An arginine sits near the start of the target chain, a positive charge beside a surface rich in leucine and phenylalanine. It belongs to replication protein a3 from Anaeramoeba flamelloides, which a 93-residue minibinder meets mainly through its first helix and first strand. Every structure here is computed, and every verdict on binding is a prediction from a modelled interface, not a measurement.

The target reads: MTGRIIKRVTWKDIFNFDGQTVRIVGEVANQQDNVVTLRLPENNTLTVQREQGSQNYGSQIVELVVKVVENQLQEKQFTNFSPKFDLQLYYQTIELTKQFSDVF

The starting binder reads: QNRRRLLRFLRSIAREFRRVFRKYRREHGADLTVLLAIEADGNKIILEVYIERDPDEEYDEEEEEEALFRILERFRVRALKRGFDVYILIYNQ

Each mutant is made from, and compared with, the best design so far, called the parent.

What happens when L10E, F17R and E48K arrive together? Predicted binding is far weaker, and the binder has no reliable placement. Its helix residues Leu10 and Phe17 had covered the target's Leu96, Val103 and Phe104, while Glu48, on its second strand, paired with target Arg8. Burying charges and facing arginine with lysine could both be costly.

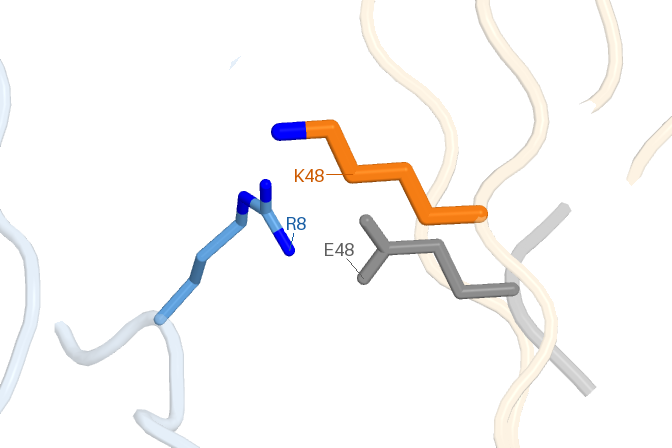
E48K beside target Arg8, laid onto the parent's pose, with the old side chain gray, the new one orange and the target blue. The close-ups each come from a single predicted structure, whose polar contacts are dashed; the text counts only contacts that most of the models share.

How do R18Y, V34I and L36D fare? Predicted affinity is much lower, with no dependable pose. Tyrosine cannot keep binder Arg18's salt bridge to target Asp102, and aspartate puts a charge where the strand's Leu36 met target Thr93, Thr97 and Phe104. V34I, beside target Phe104, looks milder, but no edit is isolated.

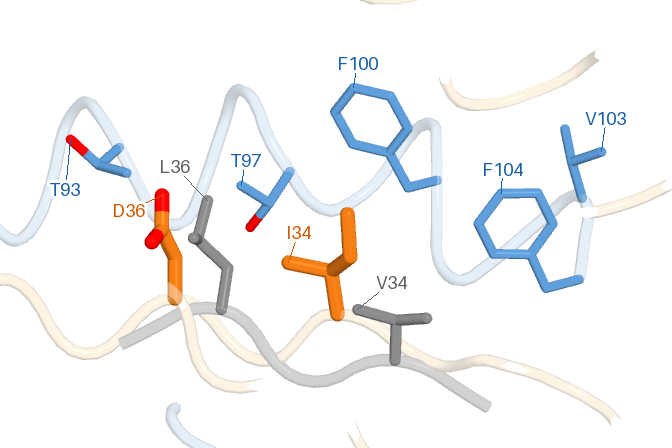
L36D and V34I near target Thr93, Thr97, Val103 and Phe104.

What if R3A, L10V and F17L shrink three helix side chains? The mutant underperforms in silico. Binder Ala3 keeps target Leu89 but loses Asp86 and Gln88, binder Val10 still touches target Leu96, and binder Leu17 reaches target Val103 but not Phe104. Thinner coverage of the site is a plausible cause.

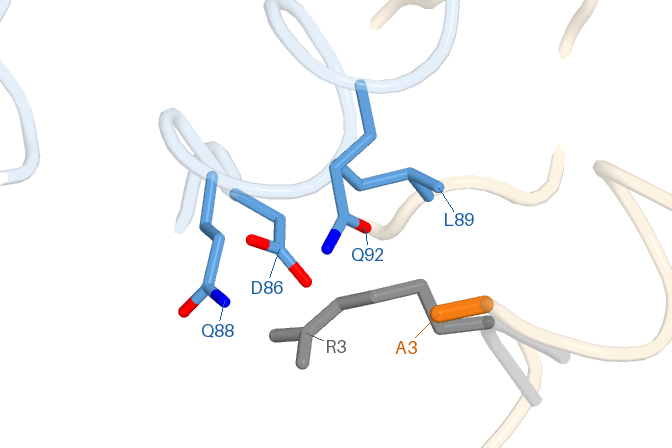
R3A near target Asp86, Gln88 and Leu89.

What does R11P do within that helix? The modelled interaction gets weaker. Proline still touches target Leu96 and Phe100, but binder Arg15 and Arg18 both lose Phe100. Lacking a backbone amide hydrogen, proline probably distorts the helix that positions them.

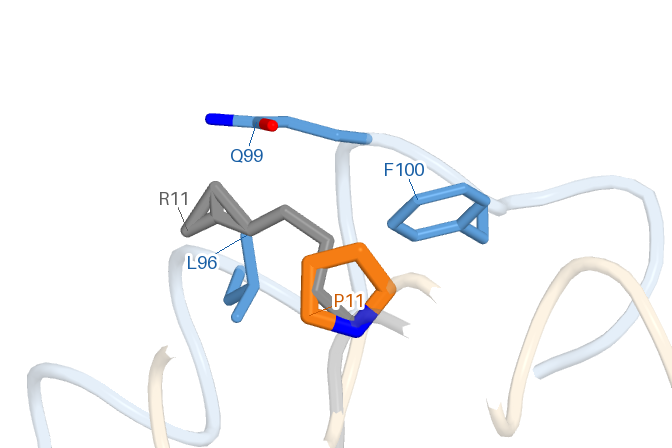
R11P beside target Leu96, Gln99 and Phe100.

And L36E, alone on the first strand? It is predicted to diminish binding. Its backbone gains a hydrogen bond to target Arg8, but the contact with target Thr97 goes, as does binder Glu48's salt bridge. A carboxylate seems poorly suited to lying against target Phe104, where leucine needs no water around it.

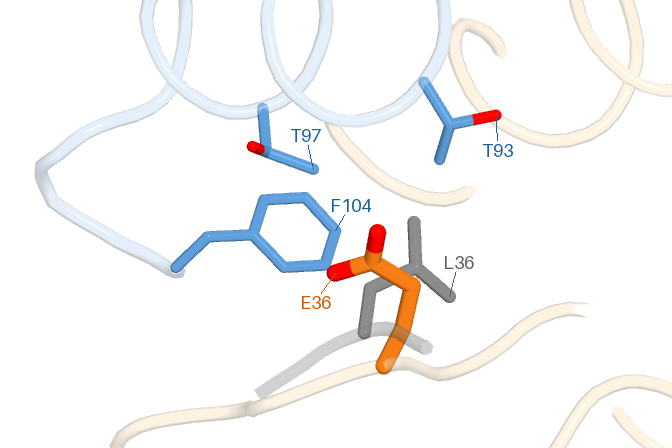
L36E among target Thr93, Thr97 and Phe104.

How does the helix take A14R? Predicted affinity is lower. The arginine pairs with target Asp102 and hydrogen-bonds to the backbone of target Gln99, yet gives up alanine's contact with target Phe104, while binder Arg15 and Arg18 lose target Phe100. The polar gains apparently fail to repay the lost packing.

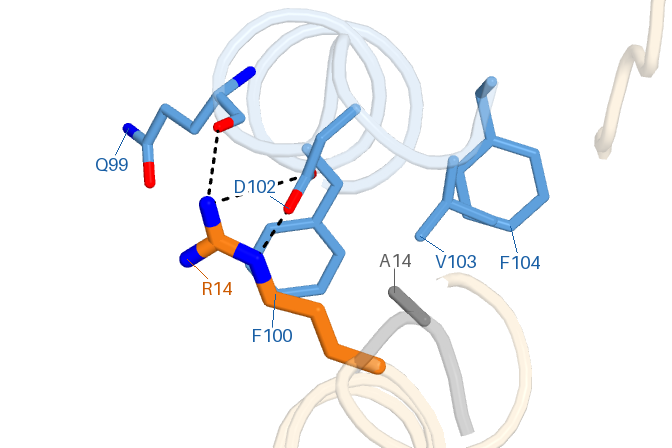
A14R near target Gln99, Phe100, Asp102 and Phe104.

What comes of reversing a charge with R3E? Predicted binding is about unchanged, and the parent stays. Binder Arg3's salt bridge to target Asp86 becomes a meeting of like charges, though contact with target Leu89 survives. That bridge seems dispensable here, perhaps because glutamate also offers a nonpolar stem with a water-friendly tip.

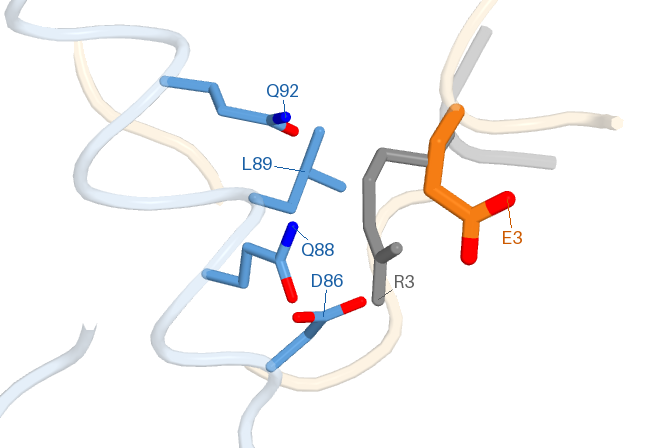
R3E beside target Asp86, Gln88 and Leu89.

Where do L6M, G42K and E48L lead? The modelled interaction gets much weaker, leaving no trustworthy arrangement. In the parent, helix residue Leu6 rests on target Leu89, loop residue Gly42 grazes target Phe85, and Glu48 pairs with target Arg8. Crowding the loop or removing the charge pair might contribute, but the effects cannot be separated.

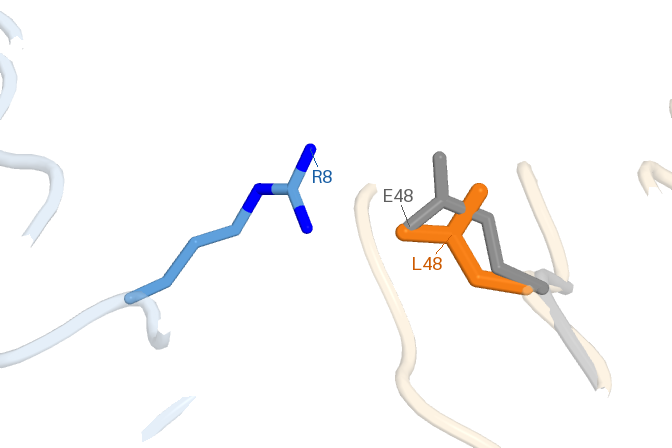
E48L beside target Arg8, laid onto the parent's pose.

What about Q1S, at the binder's very tip? Predicted binding is stronger, and this mutant becomes the parent. Neither glutamine nor serine touches the target consistently, so the contacts do not explain the gain.

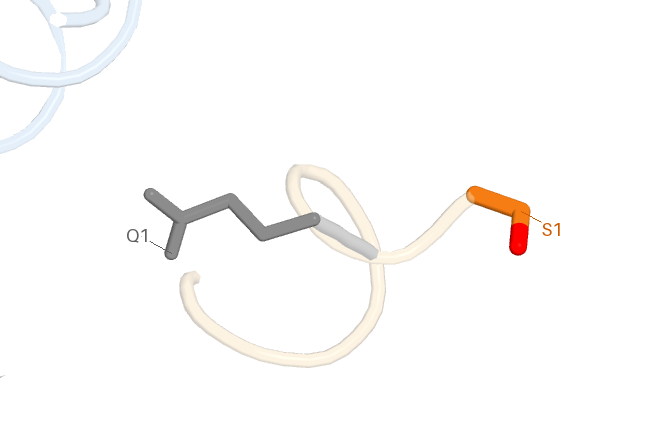
Q1S, with the old binder laid onto the new pose and no target residue close enough to draw.

How do the strands respond to L35E, I38F and E48Y? The trio is predicted to boost binding and is carried forward. Binder Phe38 keeps isoleucine's contacts with target Phe85 and Tyr90 and adds Arg8 and Thr93, as suits a broad aromatic ring. Binder Glu35 still lies on target Ile5, while Tyr48 gives up the salt bridge and finds no steady partner. The backbones of binder Val34 and Leu36 gain hydrogen bonds to target Val103 and Arg8 respectively, although the helix loses some packing. A better-seated strand may be the reason, but no single edit can claim the credit.

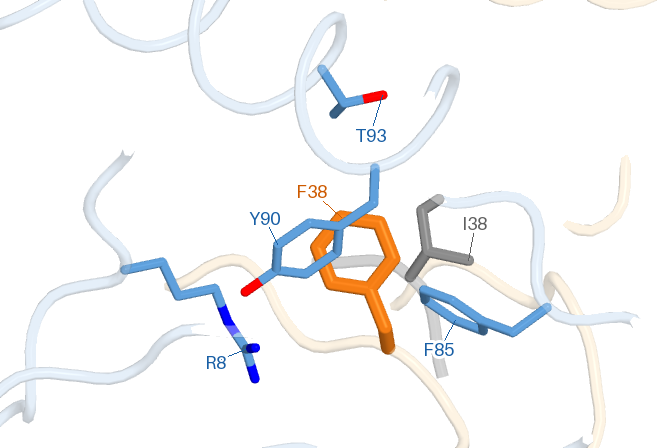
I38F among target Arg8, Phe85, Tyr90 and Thr93.

What follows from F38P in this new parent? The mutant underperforms in silico. Proline retains target Phe85 and Tyr90 but misses Arg8 and Thr93, and binder Leu36 loses its backbone bond to Arg8. Both the missing aromatic ring and proline's awkward fit in strands may matter.

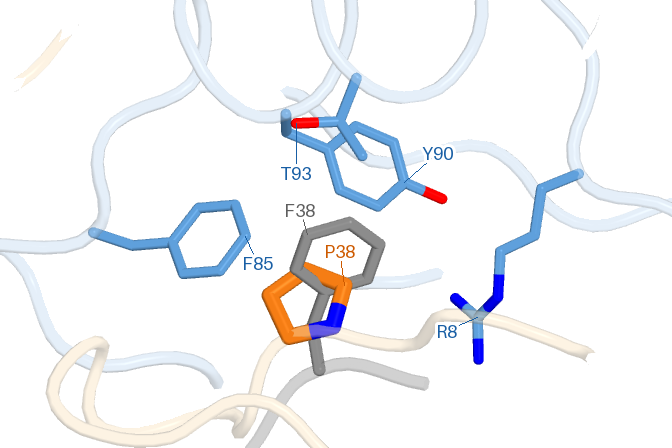
F38P among target Arg8, Phe85, Tyr90 and Thr93.

What does A14F bring to the helix? Predicted affinity holds roughly level, so the edit is not kept. The ring extends alanine's contact with target Phe100 to Leu96, Thr97 and Phe104, but binder Phe38 loses target Arg8. There seems to be room for nonpolar bulk, with gains and losses perhaps cancelling.

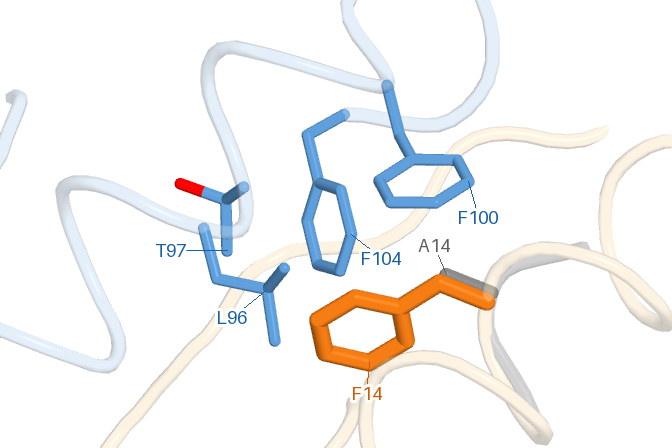
A14F against target Leu96, Thr97, Phe100 and Phe104.

And trimming the strand with V34A? Predicted binding is weaker. Alanine preserves the backbone hydrogen bond to target Val103 and still touches Phe104, but no longer nestles against Val103. Valine's branched side chain probably helps both to cover this patch and to favor a strand.

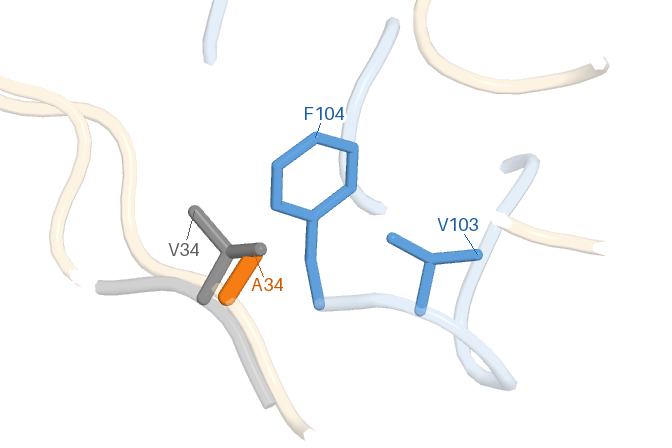
V34A beside target Val103 and Phe104.

How does L10V behave on its own? Predicted affinity is far lower. The helix's leucine only brushed target Thr93 and Leu96, and valine actually packs against both, so local contacts do not explain the drop. Elsewhere, binder Leu36 and Phe38 lose target Arg8, and binder Asn43 loses its hydrogen bond to target Asp86. Valine, a poorer helix former, may shift how the binder sits.

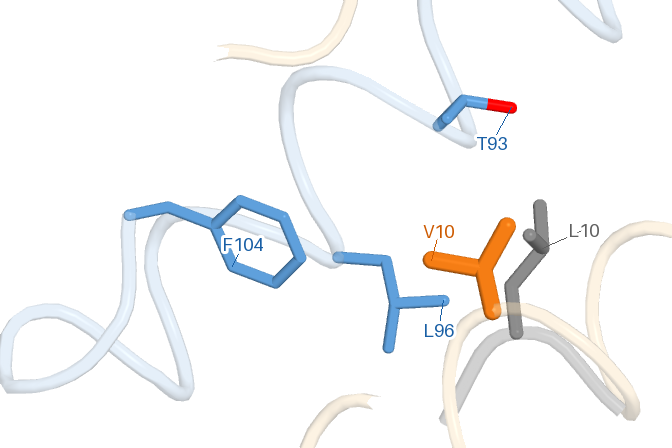
L10V near target Thr93, Leu96 and Phe104.

What results from combining R11P, E35Q and D41E? The modelled interaction gets far weaker, and no convincing pose emerges. Binder Arg11 had lain across target Leu96 and Phe100 and hydrogen-bonded to Gln99. Proline is a suspect, given its earlier showing alone, though the strand edit beside target Ile5 and the loop edit near target Ser82 may contribute.

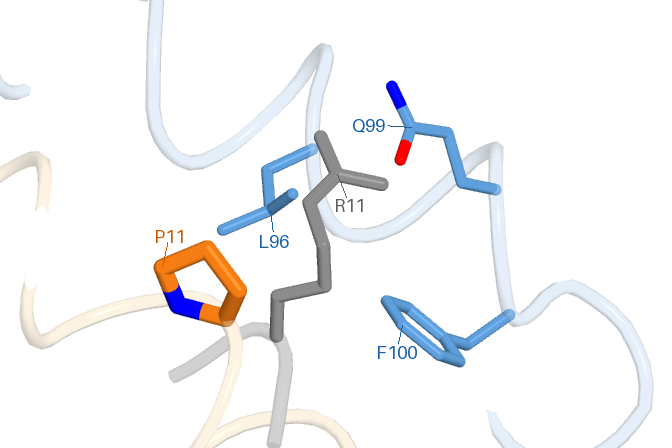
R11P near target Leu96, Gln99 and Phe100.

What if E35R flips the charge beside target Ile5? It is predicted to diminish binding sharply, leaving the binder's position uncertain. Binder Glu35 pairs with target Arg8 in several other mutants, so an arginine here may be close enough to be repelled.

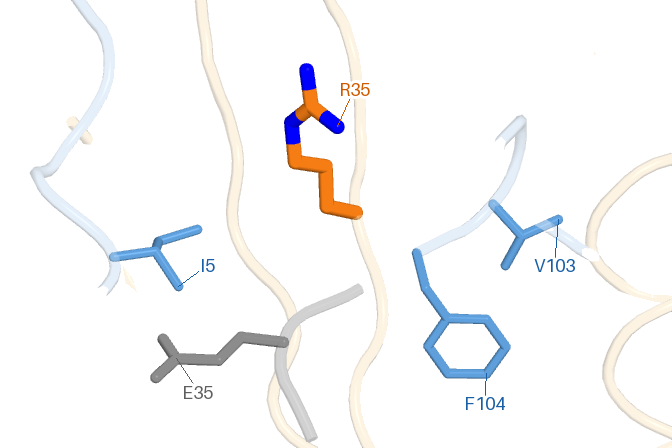
E35R near target Ile5, Val103 and Phe104, laid onto the parent's pose.

How does R3I play out at the start of the helix? This mutant underperforms in silico by a wide margin. Isoleucine keeps target Leu89 but loses Asp86 and Gln88, and binder Leu36 and Phe38 let go of target Arg8. Since an earlier parent tolerates glutamate here, the lost salt bridge is unlikely to be the whole story; a branched, nonpolar side chain may suit this spot less than a flexible, polar one.

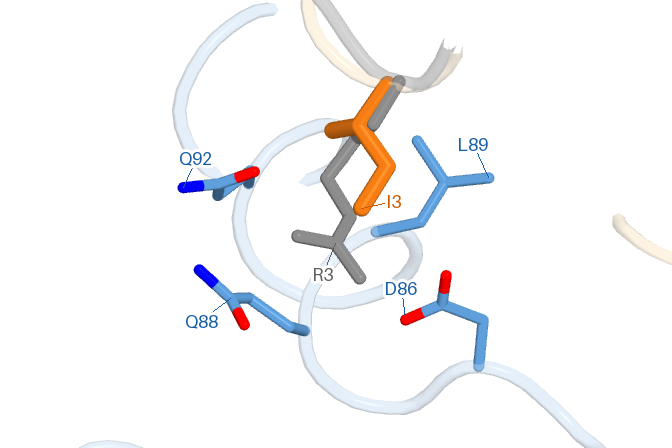
R3I beside target Asp86, Gln88 and Leu89.

The best design carries Q1S, L35E, I38F and E48Y, and its predicted binding is far stronger than the starting binder's. It reads: SNRRRLLRFLRSIAREFRRVFRKYRREHGADLTVELAFEADGNKIILYVYIERDPDEEYDEEEEEEALFRILERFRVRALKRGFDVYILIYNQ

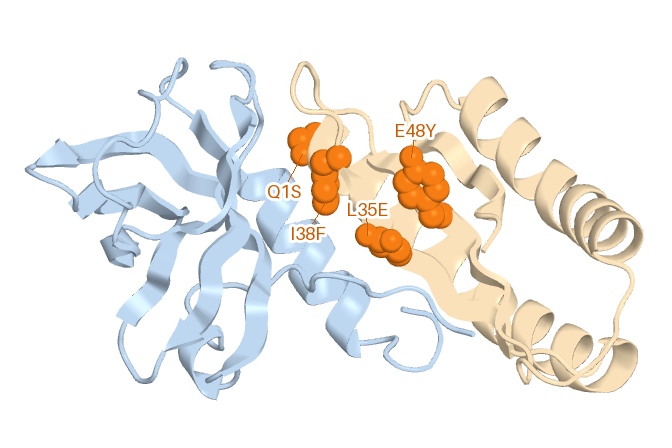
The whole final complex, with the target pale blue, the binder pale orange and side chains that differ from the start as orange spheres.

For this target, the predictions favor a strand whose backbone hydrogen-bonds to target Arg8 and Val103. Along it, they favor valine at binder position 34 against target Val103 and Phe104, leucine at 36 against target Thr93, and an aromatic ring at 38 among target Arg8, Phe85, Tyr90 and Thr93. Glutamate is accepted at binder position 35, and a salt bridge from position 48 appears optional.

On the binder's helix, the favored pattern is a long polar side chain at 3, leucine at 10, and alanine or a nonpolar ring at 14. Binder Leu6 and Leu7 cover target Leu89, binder Phe17 and Phe21 cover target Val103, and the binder's arginines at 11, 15, 18 and 22 lie across target Phe100 or pair with Asp102. The predictions argue against proline at binder positions 11 and 38, acids at 36, arginine at 14 or 35, isoleucine at 3, and smaller side chains at 10 or 34.